The target is a bacterial DUF4440 domain-containing protein.

Target sequence: MSNTIFQQACDEIHHVHDLIFKTFTVPGAEGQAALSELLTHFTPEFSMTGISGAVIDLAAVTAMFTRIQGQRQGAPIETAEYQCVSLTENTISVRYQETQHFAGSTTARRSLVILRREENGKWRWHYLHETPLSA

Starting minibinder sequence: QKLSPEAKELVAEFDFFYPYFPPEDYEEFVEEFREEAKESPEMRRIFRQFLRIYREEKKRREKKQ

Folding the sequences together gives this model.
Amino acid sequence: MSNTIFQQACDEIHHVHDLIFKTFTVPGAEGQAALSELLTHFTPEFSMTGISGAVIDLAAVTAMFTRIQGQRQGAPIETAEYQCVSLTENTISVRYQETQHFAGSTTARRSLVILRREENGKWRWHYLHETPLSA
Amino acid sequence: QKLSPEAKELVAEFDFFYPYFPPEDYEEFVEEFREEAKESPEMRRIFRQFLRIYREEKKRREKKQ
């Protein structure tokens, strides 16, 4: 397994969570730019199973972030405990933990993301599966 | 079971923001979720999950005061 590929995947995961935070918390042009960039990080076929257990697609995620852009409060999303679960030529699956400390509360999720590498070398989120953890 | 586009947006907001959820005045979101819960068993289950988390988070934040 290549450390470079795994490092790229970990960096991608961290970067997208930073974009998510900026998208929902930063109003104005900076936050709108974060939303525009965030949406480039997904395959058109992206779907996810969040803590609700429902399957939602890129259209729903896009509509939600567009509606709430810059209108929520929160803290940066900490990502850690990265583990490569599967690696093929152009796909890597990574398990990791998301943690947020906000307003005196700490919440965490254990997540699995499937990333696809595009021909231009860019990683895109193809699938996300999240399990809530006790705080 | 297929969720409407409106229901999927509510689910997406819950899925992404349950740790912050809700900011003090999410009453409109709660009522929208409740209305969707009337429309399908899946939305009702998710709404009940949301309510449990919401009440627990509210209790935790009140203890920090």

All structures, and all gains or losses in binding, were computed rather than measured.

Trial 1 introduced A12F/E13L/F14E into the binder's first helix. Ala12 and Glu13 had touched target Met64, Glu13 had formed salt bridges with target Arg67 and Arg72, and Phe14 had rested against target Ile51 and Ser52. All told, the variant was predicted to bind far more weakly. It could not be placed reliably on the target, so the contacts offered no explanation.

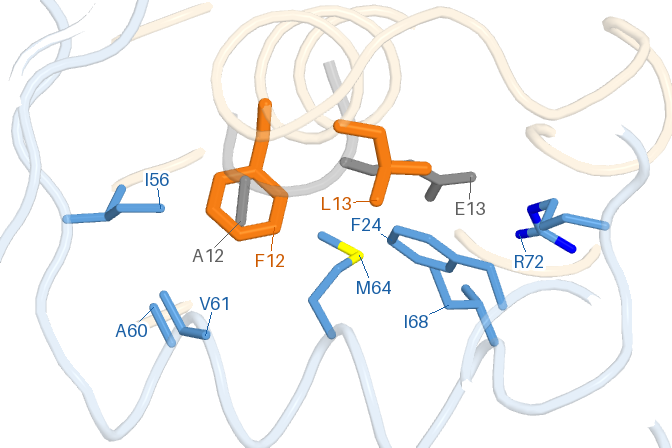
A12F and E13L near target Phe24, Met64 and Arg72, with old side chains in gray, new ones in orange and target residues in blue. In every panel, a dashed line is a polar contact in that particular model; the text goes by what most predictions agree on, which may be fewer bonds.

Trial 2 made K8V in the first helix, where lysine touched target Ile56 and Ala60. The substitution reduced predicted affinity. Valine kept only Ala60, and binder Val11 also lost Ile56, suggesting that the shorter side chain covered this patch less well.

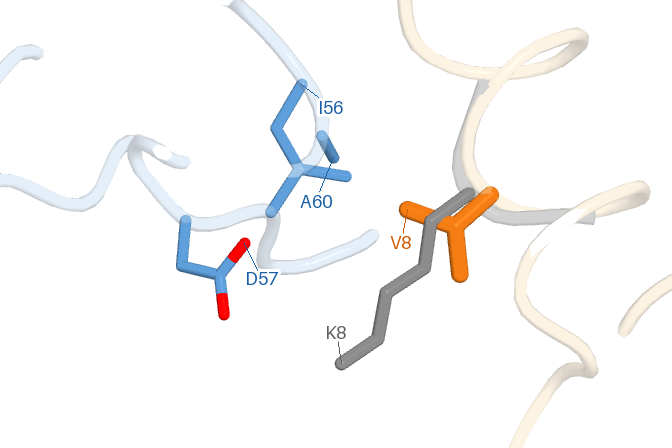
K8V beside target Ile56, Asp57 and Ala60.

Trial 3 applied E13I to the glutamate lying against target Met64 and paired with Arg67 and Arg72. So edited, the binder was predicted to bind more strongly, and it became the parent sequence. Isoleucine gave up both salt bridges but nestled against Met64 and Arg67. Nonpolar contact with methionine and the arginine's hydrocarbon stem was probably worth more here than charge pairing.

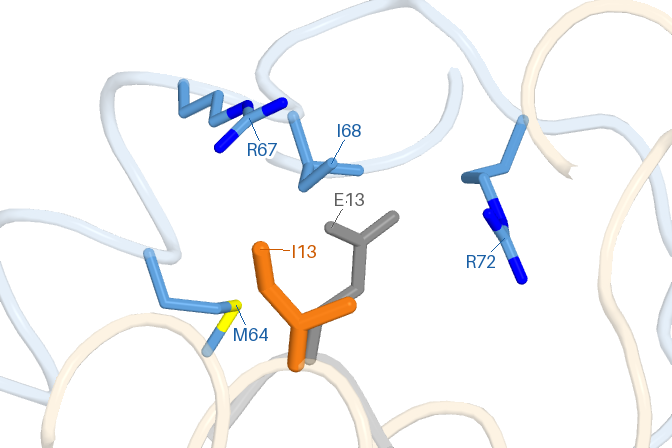
E13I among target Met64, Arg67, Ile68 and Arg72.

Trial 4 combined I13E/E32L/R44M, one substitution in each helix. Ile13 had touched target Met64 and Arg67, Glu32 had paired with that arginine, and Arg44 had no lasting partner. The combination was expected to weaken binding. Glu13 recovered its salt bridges, while Leu32 and Met44 made no stable contact. Undoing the previous gain and removing the charge at position 32 could both have contributed.

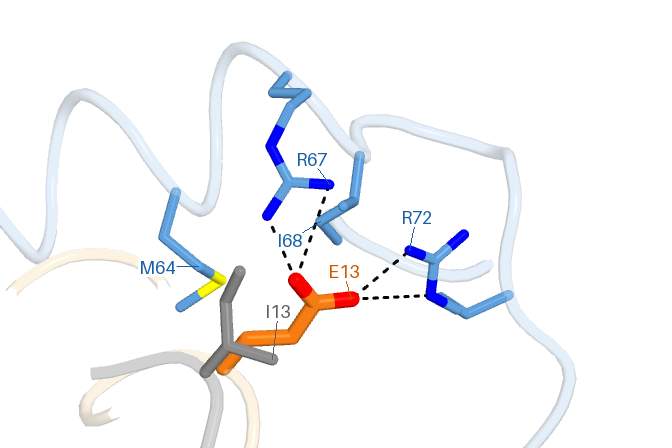
I13E among target Met64, Arg67, Ile68 and Arg72.

Trial 5 tested F14Y on the ring next to target Ser52. Overall, the variant was predicted to bind about as well as the parent sequence, which was retained. Tyrosine touched target Ile51 as well as Ser52, but its hydroxyl apparently added little.

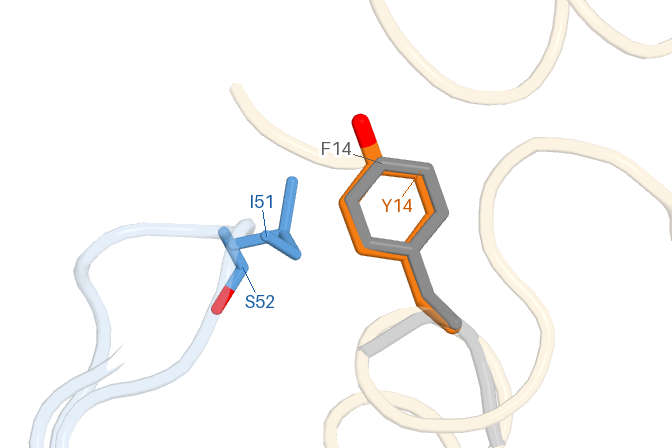
F14Y beside target Ile51 and Ser52.

Trial 6 made K8W, replacing a lysine that now touched target Ile56 and formed a salt bridge with Asp57. The substitution sharply reduced computed affinity. Tryptophan only grazed target Ala54, Val55 and Ala60, and binder Asp15 lost its hydrogen bonds to target Ser52. Together with the valine result, this suggested that the site suited a long, flexible, positive side chain.

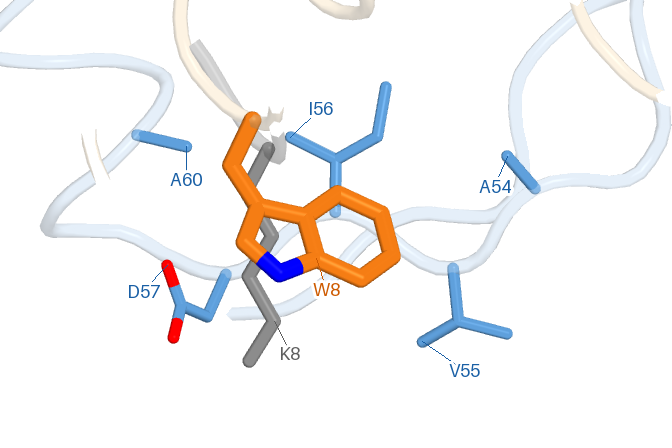
K8W near target Ala54, Val55, Ile56, Asp57 and Ala60.

Trial 7 introduced F16I/F17S/Y20R at the end of the first helix and in the following loop. Phe16 had occupied a hydrophobic patch of target Phe24, Met48, Val61, Met64 and Phe65. Phe17 had touched target Phe24, Ile68 and Arg72, and Tyr20 target Arg72, Phe102 and Ala103. With these substitutions the binder was predicted to bind more strongly, and all three were carried forward. Ile16 kept the patch except for Phe24, which Ser17 and binder Phe21 contacted. Arg20 formed a salt bridge with target Glu98 and touched Gln100, although it approached the like-charged Arg109. Less aromatic crowding or the new charge pair may have helped, but no substitution could be credited alone.

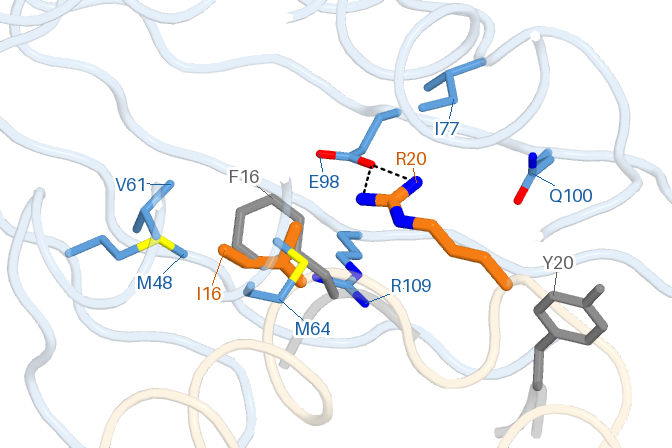
F16I and Y20R with target Met48, Val61, Met64, Glu98, Gln100 and Arg109.

Trial 8 paired A12V/F21Q. Ala12 had sat against target Ala60 and Met64, and the binder's loop residue Phe21 against target Phe24, Arg72, Gln73 and Gly74. The pair was expected to weaken binding greatly, and no dependable model of the complex emerged. As in trial 1, a larger residue at position 12 may not have fitted, though losing the aromatic ring was also a plausible cause.

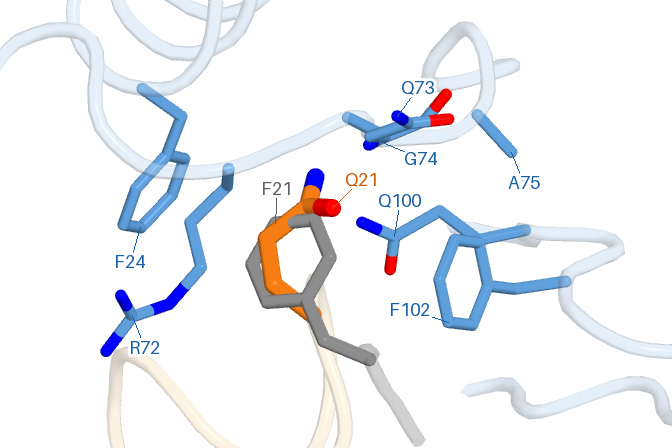
F21Q near target Phe24, Arg72, Gln73 and Gly74.

Trial 9 made P22T/K64A. Pro22, in the loop, had touched target Phe102, while Lys64, at the end of the third helix, had hydrogen-bonded to the backbone of target Gly104. On balance, the variant was predicted to bind more strongly, and it became the parent sequence. Thr22 only brushed Phe102, and Ala64 lay against Gly104. Binder Tyr18 and Pro19 gained contacts with target Ile51 and Gln100, respectively, while Arg20 lost its salt bridge. The loop may have settled better without proline, but the substitutions were not tested separately.

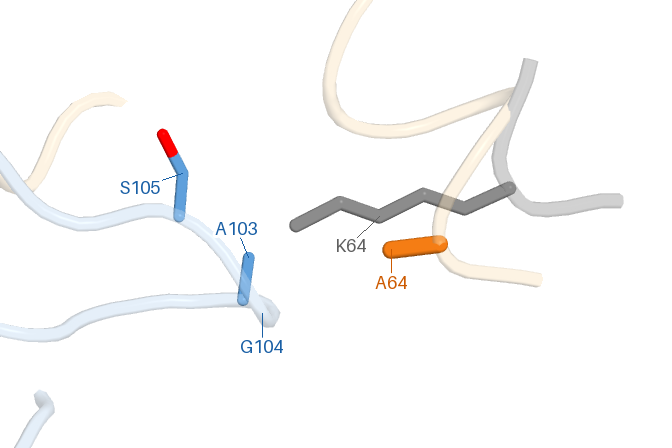
K64A beside target Ala103, Gly104 and Ser105.

Trial 10 tested E32Y in the second helix, where glutamate formed a salt bridge with target Arg67. The substitution greatly lowered predicted affinity. Tyrosine scarcely reached the arginine, and its neutral ring apparently could not replace the charge attraction.

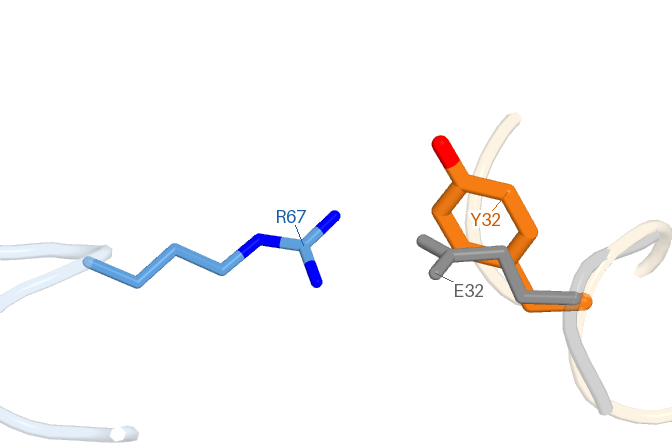
E32Y beside target Arg67.

Trial 11 combined E9M/R45H. Glu9, in the first helix, had touched target Ala63 and paired with Arg67, and Arg45, in the third, had hydrogen-bonded to the backbone of target Ser52. Thus altered, the binder was predicted to bind much less strongly. Met9 lay against target Ala63, Met64 and Arg67, His45 found no stable partner, and binder Gln49 lost its hydrogen bond to the backbone of target Ile51. The lost polar interactions probably outweighed the added packing.

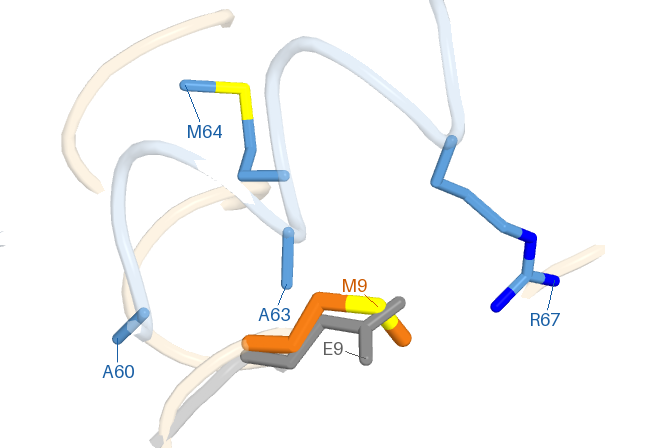
E9M among target Ala60, Ala63, Met64 and Arg67.

Trial 12 introduced R20Y/I53K. Arg20 had touched target Phe24 and Arg72 and hydrogen-bonded to Gln100 and the backbone of Gln73 and Ala75. Ile53, in the third helix, had just grazed target Ile51. The pair was expected to leave binding much as it was, and was not kept. Tyr20 retained the Ala75 bond and lay against target Phe21, Phe24 and Arg72 through Gly74, while Lys53 rested on Ile51. New packing may have offset the lost hydrogen bonds.

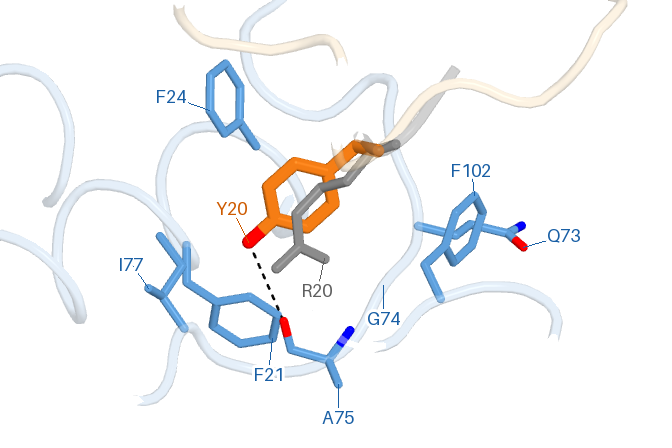
R20Y with target Phe21, Phe24, Gln73, Gly74 and Ala75.

Trial 13 made F14Y/E31K/R61W. Phe14 had touched target Ile51 and Ser52, Glu31 in the second helix had no regular partner, and Arg61 in the third had touched target Phe102 and Ala103. All told, predicted binding was about the same, and the parent sequence stayed. Tyr14 kept both contacts, again suggesting that either ring served. Neither Lys31 nor Trp61 engaged the target consistently.

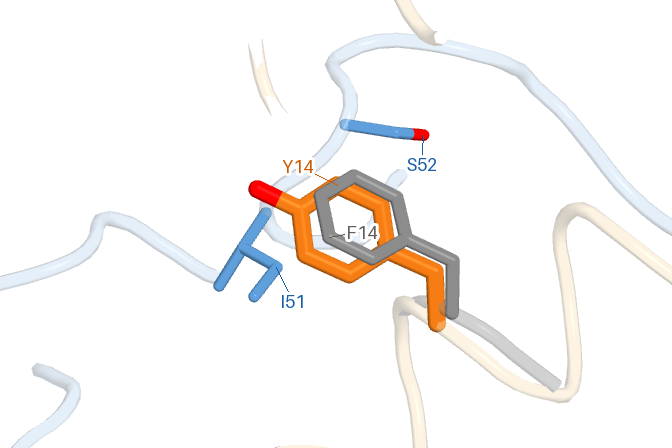
F14Y next to target Ile51 and Ser52.

Trial 14 placed I16M in the hydrophobic patch, where isoleucine touched target Phe24, Met48, Val61, Met64 and Phe65. The substitution reduced modelled affinity. Methionine lost Met48 and Val61, and binder Ser17 and Arg20 also lost contacts. Shape therefore seemed to matter in addition to hydrophobicity, with branched isoleucine fitting better than flexible methionine.

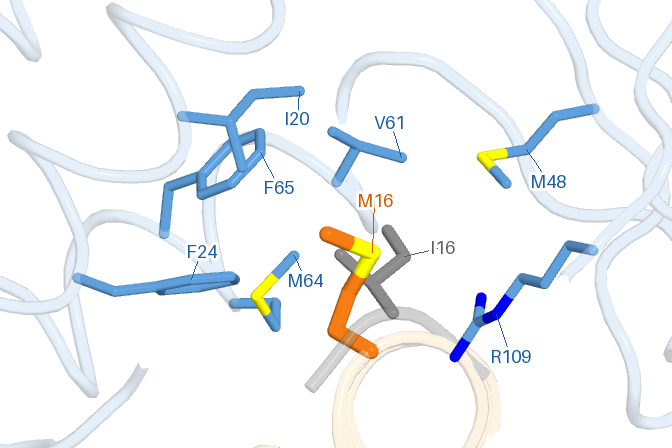
I16M among target Phe24, Met48, Val61, Met64 and Phe65.

Trial 15 changed the third helix by K59A/R60K/R61W. Lys59 had made no stable contact, Arg60 had skimmed target Ser105 and Ala135, and Arg61 had touched target Phe102 and Ala103. Edited this way, the binder was predicted to bind less strongly. Ala59 remained unengaged, Lys60 hydrogen-bonded to Ser105, and Trp61 kept only Ala103. Because R61W had been tolerated in another combination, the contacts did not identify a cause.

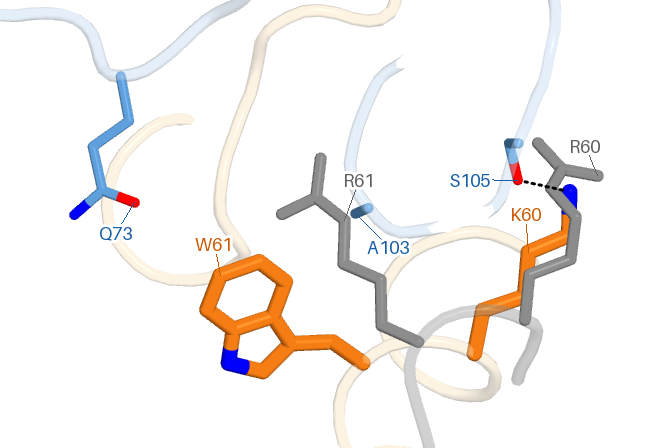
R61W and R60K near target Gln73, Ala103 and Ser105, with the old binder laid onto the new pose.

Trial 16 applied E32A to the glutamate paired with target Arg67. E32A was expected to weaken binding greatly. Alanine made no lasting contact, and binder Ile16, Ser17 and Arg20 lost interactions too. Small and large neutral replacements had now both fared poorly, pointing to the negative charge as the important feature.

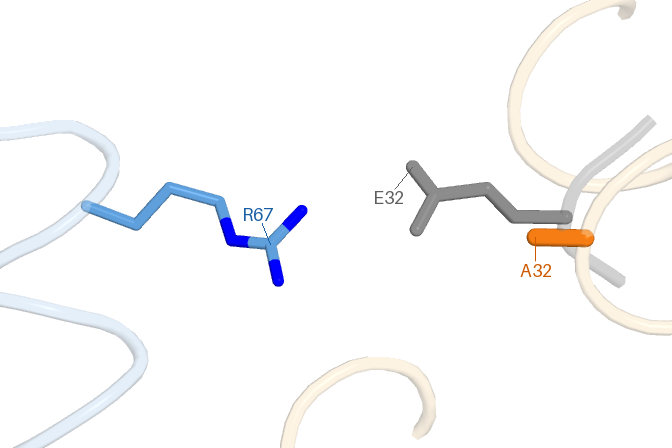
E32A beside target Arg67.

Trial 17 tested R61L, where arginine rested against target Phe102 and Ala103. Overall, the variant was predicted to bind more weakly. Leucine held neither contact. That loss may have contributed, but it was an incomplete explanation, since the same contacts had disappeared in trial 13 without a clear penalty.

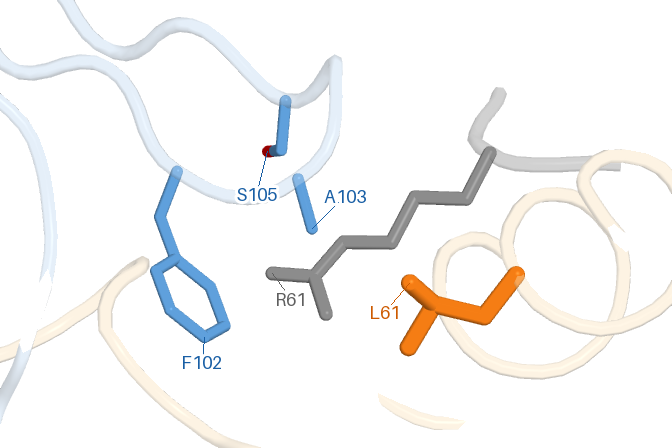
R61L near target Phe102, Ala103 and Ser105.

The best design carried E13I/F16I/F17S/Y20R/P22T/K64A. Its interface was modelled with confidence, and it was predicted to bind far better than the starting binder.

Final sequence: QKLSPEAKELVAIFDISYPRFTPEDYEEFVEEFREEAKESPEMRRIFRQFLRIYREEKKRREKAQ

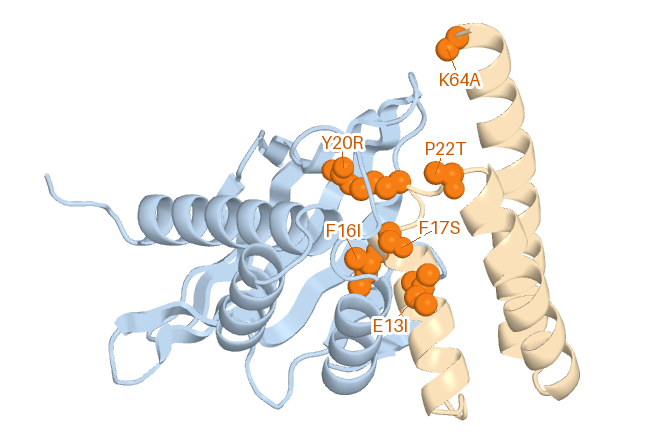
The final complex, with the target in pale blue, the binder in pale orange and side chains that differ from the start as orange spheres.

Against this target, the predictions favor a first helix with well-fitted hydrophobic side chains: isoleucine at position 13 against target Met64 and Arg67, and isoleucine at 16 in the patch around target Met48, Val61 and Phe65. Around these they favor complementary charges, with binder Lys8 facing target Asp57 and binder Glu32, probably joined by Glu9, facing target Arg67. The target's Ile51 and Ser52 are held in the models by phenylalanine or tyrosine at position 14 and by hydrogen bonds from binder Asp15, Arg45 and Gln49, although Asp15 and Gln49 were never varied. Position 20 appears to accept arginine or tyrosine, both of which bond to the target backbone, and arginine is preferred to leucine at 61.

The predictions argue against neutral residues at position 32, hydrophobic replacements at 8 and methionine at 16. Less certainly, because the evidence came only from combined substitutions, they also disfavor enlarging binder Ala12, removing the rings at 14 and 21, or giving up the polar contacts at 9 and 45.